# Substitutions in a nanobody against a DUF5753 domain-containing protein

The target is a DUF5753 domain-containing protein from Thermomonosporaceae.

Target sequence: MGEVLRAERAILLLRTRTGRKTTIRYLDTLAVALRPQGWRFVKLYRPAPIPLLRVYANGTEEIGIVVSVLATPGGTWGYHEARRGRRGYLSPCGDAKAAAEVVDGLLKHRMYPSTW

Starting nanobody, numbered sequentially rather than by an antibody scheme: EVQLVESGGGVVQPGGSLRLSCAASGFTLSKYISYWYRQAAGIERELIASILRSGSTNNVDSVKGRFTISRDNSENTMYLQMNSLRAEDTGLYYCAKSSWYYDGSRYYNSGGYLVWGQGTLVTVSS

A model of the two together, with the target as the first chain:
């Protein structure tokens, strides 16, 4: 059992690393979808093994999320909160509007937990 | 148990229409973001449409204007209306639900990735 799970994780990691252009494209479309909602972002795509998108509110450097794209089971891709690895799954890639709603809701809850 | 069951697939000529259904049980469909995917032979599953908790919808460019996702909350069922079908639309169509949602005041994650149905086959051929 542990060996099967480790093998699946290794295959997904390989797909993620060999799909770098795809992961960047998904992060870019997420950024575009988040811009009308007023979020700011930093693209951390340079020679890092997995591209990252930092999303934050202007003037609140402490509140934010770092998003990555990882290959997911079933031949799909997913947005994740990078610091949480696969446990940080947020939303599937392929519909940036739906993904942006999840990210926006999460960030607003972090900024205004009693209101959001 | 949480289940999604697709139906409505079949054989149709190019230019024709089909309506797919996705019946949900074991959870309230409208509390989650839900999706339609398709998979043609030899390629990875492709997300084609989504419906948000609010009822707002989105389609990917390849099906925009031709496919419409909708939801009937009283029947706990999601639909995909497919018009102007083309040979390239041939494939196995899946509905899926997110394990994560936001209810307007808090967000929830029931764990894991998408929950999938078993699929319904659509064949577009003359």

All structures and outcomes here are computed rather than measured, so real binding may differ.

1. Q: Does the N58H mutant gain or lose predicted affinity compared with its parent, the starting nanobody? A: It is predicted to gain, and becomes the new parent. In the binder's CDR2, N58 lies against target D95 and hydrogen-bonds to it. Histidine keeps the packing without the bond in this model, while binder Y107 comes to rest on target G105. The ring may fit this surface better, though the benefit could also be indirect.

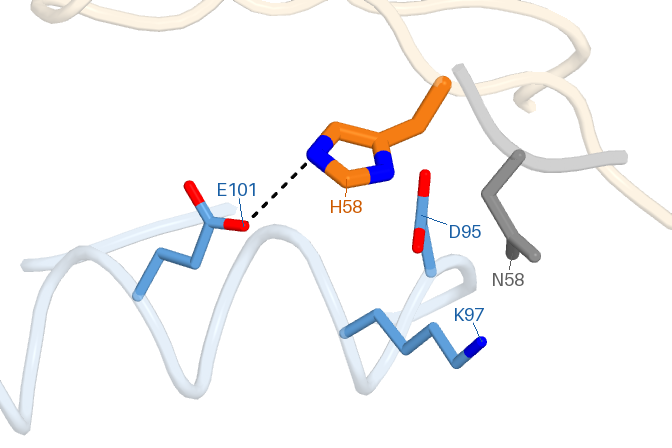
N58H beside target D95, K97 and E101, with the old side chain in gray, the new one in orange and target residues in blue. Each close-up shows one of several predicted models, with close polar atoms joined by dashes; the text follows the consensus of the predictions, so the two can differ.

2. Q: Is Y107F+Y113E bad news for binding? A: Yes, predicted binding suffers badly, and the parent stays. Both positions are in CDR3. Binder Y107 touches target G105, while Y113 nestles among target T72, P73, H80, R86 and Y89 and hydrogen-bonds to H80 and R86. The mutant cannot be placed reliably on the target. Losing the better-connected tyrosine seems the likelier cause, but this pair alone cannot separate the substitutions.

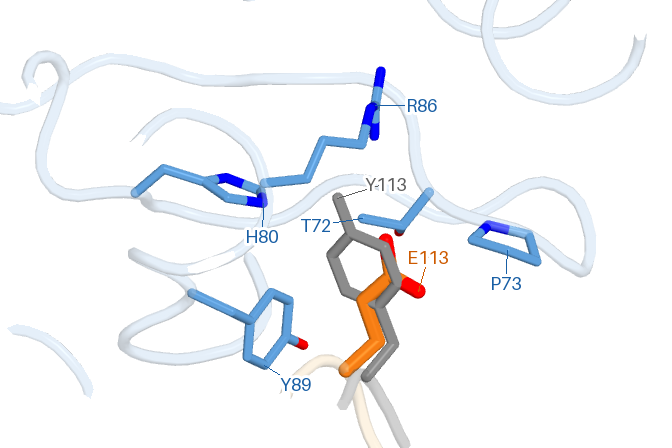
Y113E with target T72, P73, H80, R86 and Y89.

3. Q: True or false: L52T makes the nanobody a weaker binder. A: True, it is predicted to be weaker, so leucine stays. From CDR2, L52 covers A98 and E101 on a target helix. Threonine reaches only E101, and a new contact between binder Y37 and target T76 does not make up the difference. A short, polar side chain is probably a poorer partner for the alanine's methyl group.

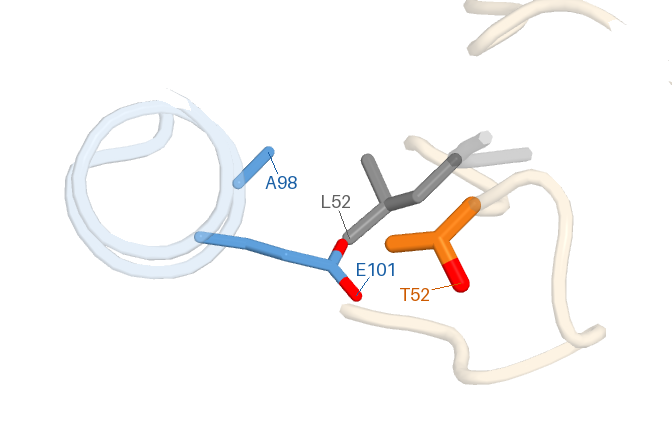
L52T with target A98 and E101.

4. Q: How should Y113E alone rank against the parent? A: Far below it in predicted binding, and it is dropped. With binder Y107 intact there is still no dependable bound arrangement, so Y113E is enough to cause a large loss. Glutamate might look like a good partner for target R86, but it probably cannot replace the broad ring that lies against target T72, P73 and Y89.

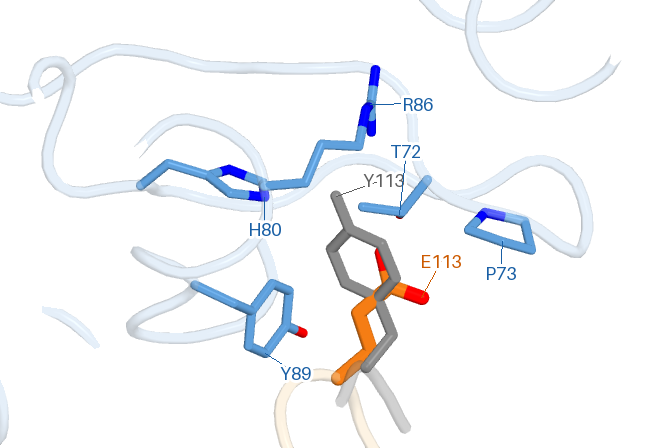
Y113E among target T72, P73, H80, R86 and Y89.

5. Q: Does Y113F gain or lose affinity relative to the parent? A: It loses a great deal of predicted affinity and is set aside. Phenylalanine retains the ring and lacks only the hydroxyl, yet the complex can no longer be modelled with confidence. The inference is that the hydroxyl matters, probably through the parent's hydrogen bonds to target H80 and R86.

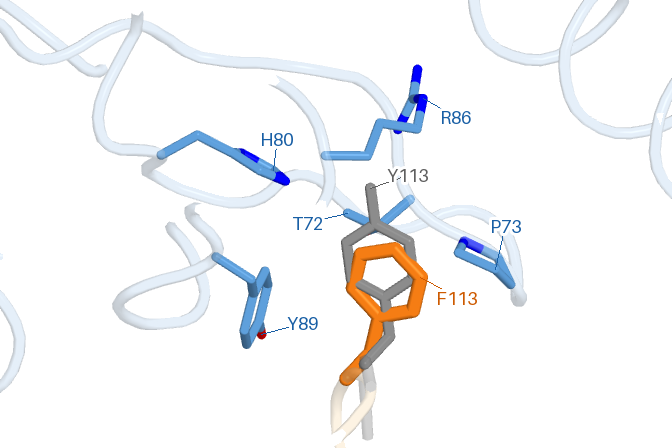
Y113F with target T72, P73, H80, R86 and Y89.

6. Q: Does Y102F spell trouble for binding? A: No, the prediction is neutral, and the parent is retained. Binder Y102, in CDR3, only grazes the target's W116, and phenylalanine makes no lasting contact. This hydroxyl appears to contribute little, so the same chemical change can have very different costs at different positions.

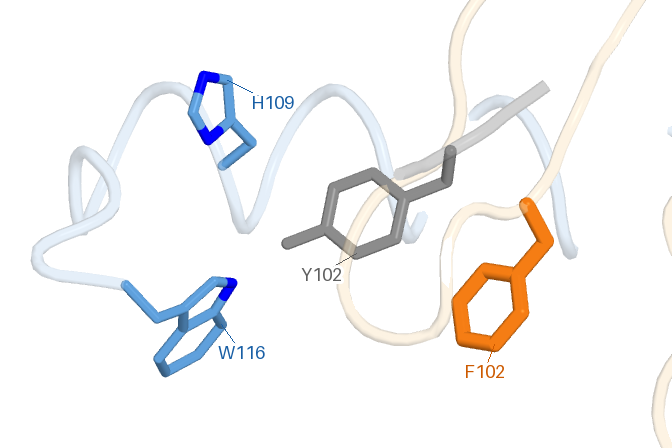
Y102F with the target's H109 and W116.

7. Q: True or false: L52V weakens binding. A: False; predicted binding barely shifts, and the parent keeps leucine. Valine preserves the contacts with target A98 and E101, and binder Y37 meets target T76, as it does with L52T. Valine and threonine are nearly the same shape, so their different outcomes suggest that nonpolar character matters more here than leucine's extra length.

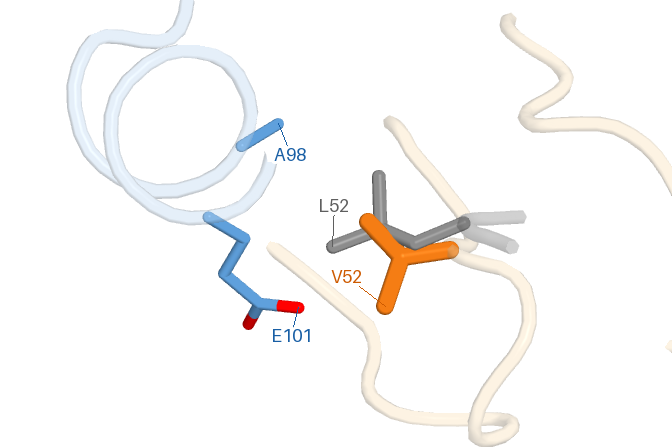
L52V with target A98 and E101.

8. Q: Where does Y113L rank against the parent? A: Far below it in modelled binding, so tyrosine stays. No trustworthy placement on the target emerges. Leucine offers hydrophobic bulk, but it has neither a flat face for target P73 and Y89 nor a polar tip for target H80 and R86, which may explain the loss.

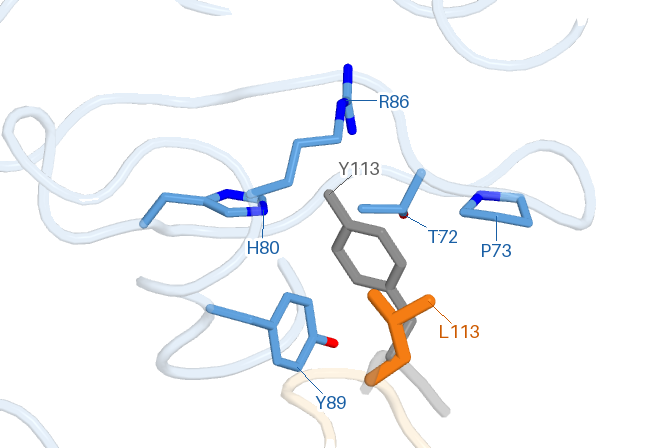
Y113L with target T72, P73, H80, R86 and Y89.

9. Q: Is affinity gained or lost with S50E? A: Predicted affinity falls sharply, and the parent stands. In the parent, this CDR2 serine just brushes target D95 and A98; with glutamate, the binding arrangement becomes uncertain. A longer, negative side chain would plausibly crowd the site and repel D95. A residue with little contact can still have little room for change.

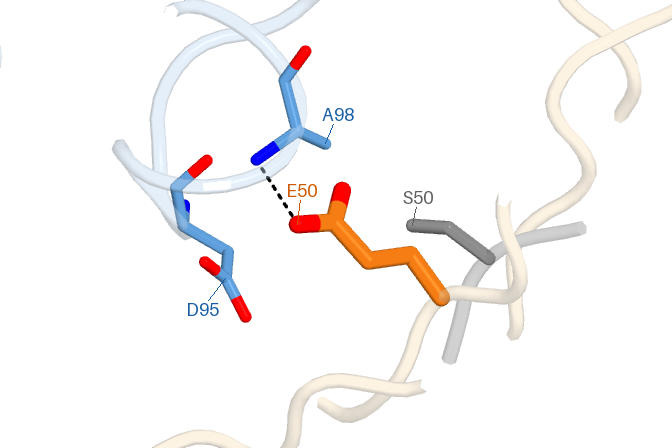
S50E with target D95 and A98.

10. Q: Is L52W bad news for binding? A: Yes, binding is expected to suffer, and the substitution is not kept. Tryptophan retains leucine's contacts with target A98 and E101 and extends to V102, while binder E44 gains a hydrogen bond to target W77. These added contacts do not explain the decline. Taken with threonine and valine, the result suggests that the site prefers a moderately sized aliphatic side chain.

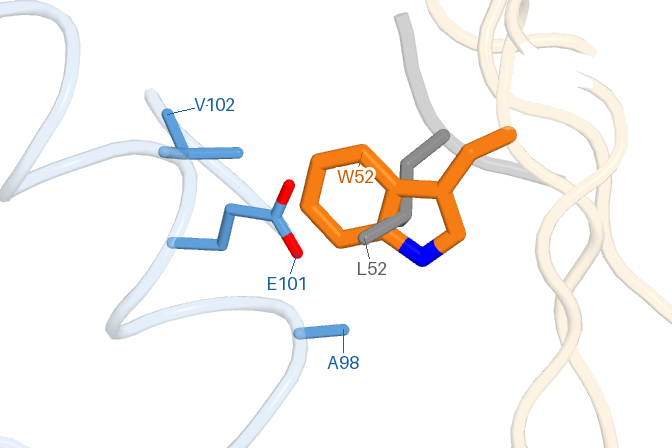
L52W with target A98, E101 and V102.

11. Q: True or false: R53S makes a weaker binder. A: False; computed binding is about the same, and the parent is unchanged. Binder R53, in CDR2, has only a glancing contact with target E101, and serine has no consistent partner. Although arginine and glutamate carry opposite charges, this pairing seems to add little.

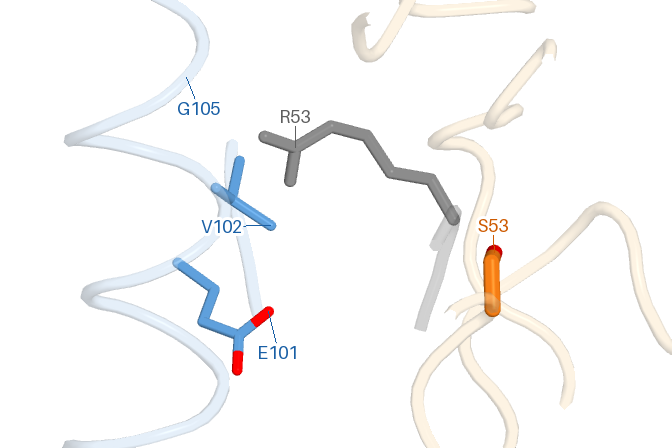
R53S with target E101, V102 and G105.

12. Q: How should I33L rank against the parent? A: Above it in predicted binding, so this mutant becomes the parent, carrying N58H+I33L. Either side chain at this CDR1 position only skims target V102. Elsewhere, binder E44 gains a hydrogen bond to target W77, and binder Y107 loses its contact with target G105. The contacts give no clear explanation, since the same E44 bond appears with L52W. Moving the side chain's branch may subtly alter how the binder sits.

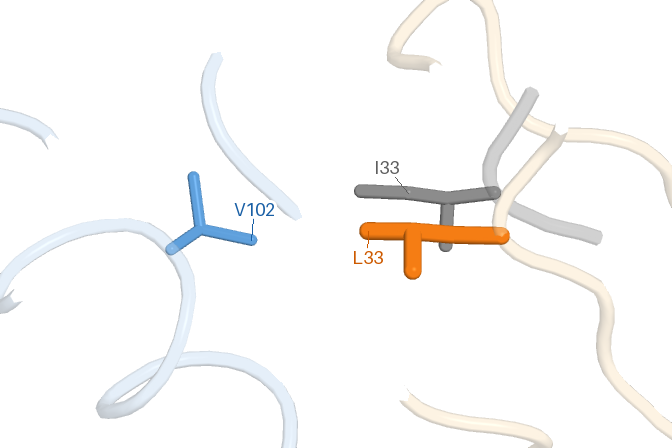
I33L with target V102.

13. Q: On this new parent, does Y113E gain or lose affinity? A: It again loses heavily in the prediction and is discarded. The parent's Y113 still has the same packing partners and hydrogen bonds to target H80 and R86, and glutamate again leaves the complex poorly defined. I33L does not appear to ease the dependence on this tyrosine.

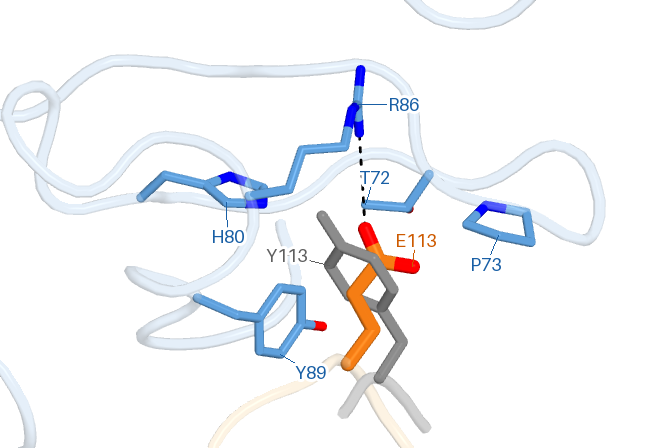
Y113E alongside target T72, P73, H80, R86 and Y89.

14. Q: Does Y113P hurt binding? A: Yes, predicted binding drops steeply, and the parent remains. The model finds no convincing way to seat the mutant. Proline removes the aromatic ring and hydroxyl from the site around target H80 and R86. It also restricts the backbone, although the other replacements suggest that losing tyrosine is explanation enough.

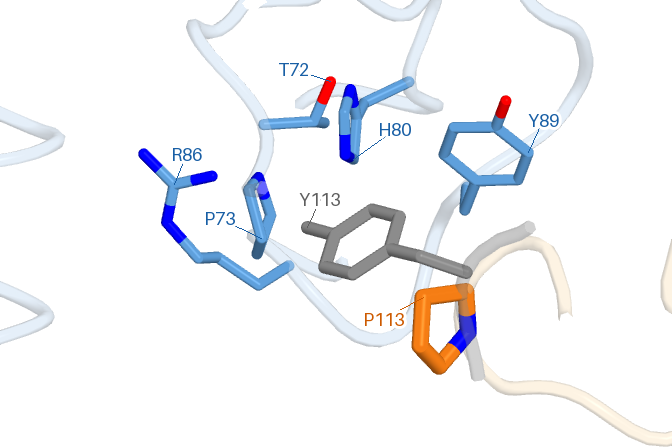
Y113P with target T72, P73, H80, R86 and Y89.

15. Q: True or false: Y113Q weakens the binder. A: True, it is predicted to be much weaker and is not carried forward. Glutamine could in principle hydrogen-bond to target H80 or R86, yet no reliable complex results. Read beside Y113F, this suggests that the site needs ring and polar group together, with the ring perhaps holding the hydroxyl in position.

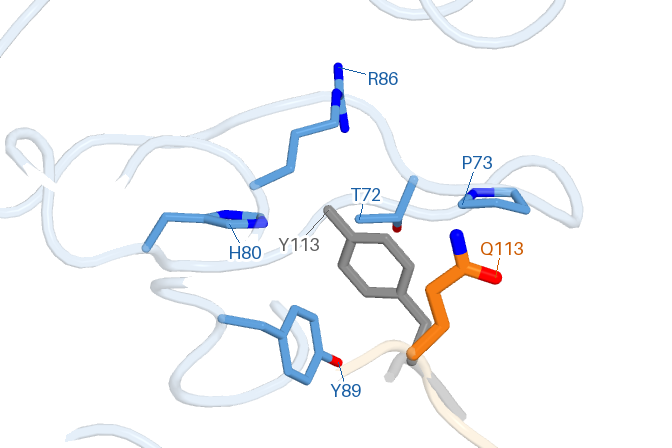
Y113Q with target T72, P73, H80, R86 and Y89.

16. Q: Where does S99P+D103E rank against the parent? A: Above it in predicted binding, and both CDR3 substitutions enter the new parent. Binder S99 scarcely reaches target Y89, whereas proline sits against it. Position 103 has no steady contact before or after. Binder L114 also gains contact with target Y89, and binder S105 with the target's W116, while binder N109 loses its hydrogen bond to the Y89 backbone. Proline packs well against aromatic rings and may steady the loop, but neither substitution is tested alone, so the gain belongs to the pair.

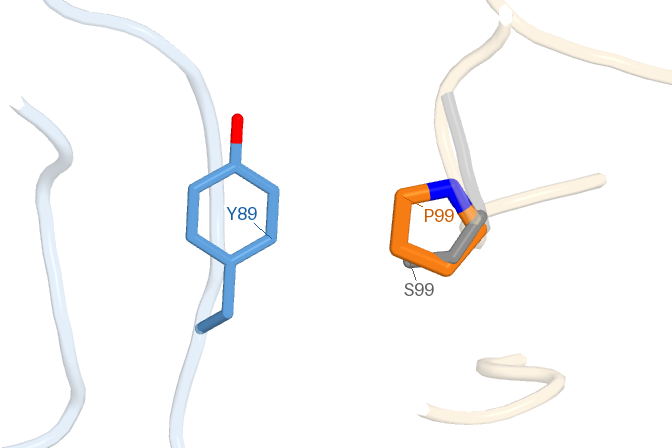
S99P with target Y89.

17. Q: Does H58Y+N109Y gain or lose affinity? A: It loses predicted affinity, so the parent is kept. In this parent, binder H58 hydrogen-bonds to target D95 and lies against D95 and K97. Tyrosine keeps the packing and adds target A98, but gives up the bond. In CDR3, N109 lightly touches target R87 and Y89, while its replacement settles against Y89. The lost bond or the added bulk may outweigh the extra packing, though the two substitutions cannot be judged separately.

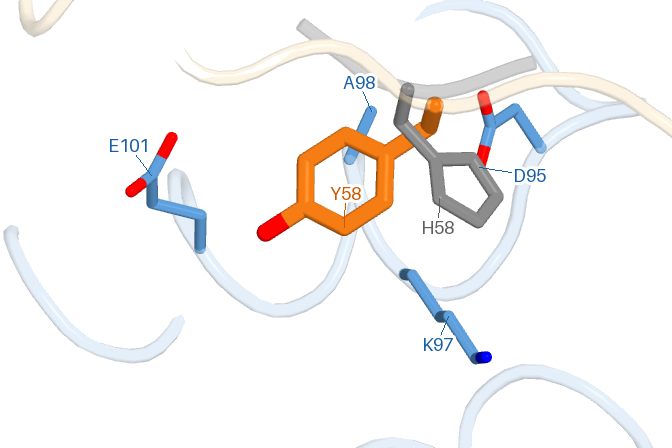
H58Y with target D95, K97, A98 and E101.

18. Q: Is Y35D bad news for binding? A: Yes, the predicted loss is large, and tyrosine stays. Binder Y35, in CDR1, rests on target P92, and with aspartate the binder has no well-defined position on the target. The substitution probably removes a favorable aromatic contact and puts a charge beside a nonpolar ring that binder L47 and L114 also cover.

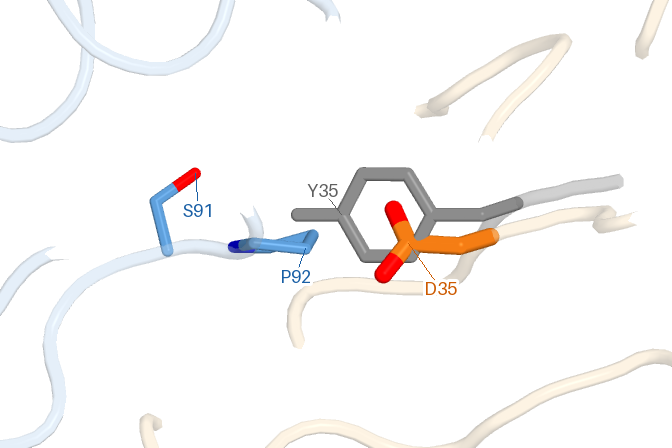
Y35D with target S91 and P92.

The best design of the series carries I33L+N58H+S99P+D103E. It ranks far above the starting nanobody in predicted binding, and its interface is modelled with confidence.

Final sequence: EVQLVESGGGVVQPGGSLRLSCAASGFTLSKYLSYWYRQAAGIERELIASILRSGSTHNVDSVKGRFTISRDNSENTMYLQMNSLRAEDTGLYYCAKSPWYYEGSRYYNSGGYLVWGQGTLVTVSS

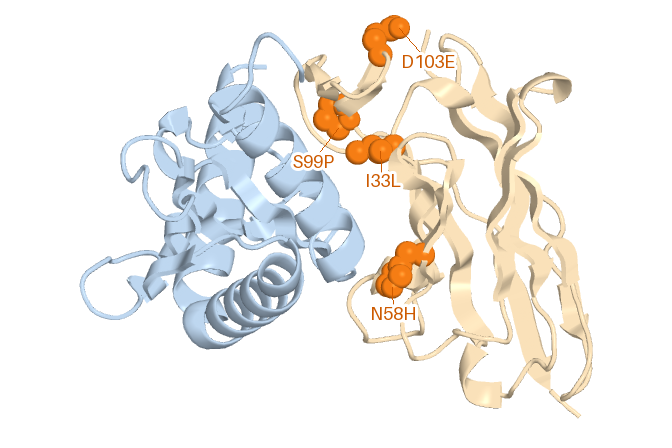
The whole final complex, with the target in pale blue, the binder in pale orange and side chains that differ from the start as orange spheres.

What, then, does this target want from a binder? The predictions most consistently favor tyrosine at binder position 113, lying among target T72, P73 and Y89 and hydrogen-bonding to H80 and R86. They also favor keeping binder Y35 over target P92. Near target D95, they prefer a small, uncharged serine at binder position 50 and histidine at 58. Against target A98 and E101, position 52 does best with leucine or valine. Leucine at binder position 33 is favored for unclear reasons, as is P99 against target Y89 when introduced with E103.

The modelled interface also includes a salt bridge from binder E44 to target R15, hydrogen bonds from binder W100 to the backbone of target Y89 and L90, and another from binder R106 to target H109. The binder's framework residues Y37, R45 and W116 gather around target T76. None of these positions is varied, so their importance is untested.

The predictions tolerate R53S and Y102F, where contact is marginal. They argue against replacing Y113, even with phenylalanine, against acidic side chains at 35 or 50, against threonine or tryptophan at 52, and against paired tyrosines at 58 and 109. Across these mutants, they favor a close match of size and polarity over extra contact from a larger side chain.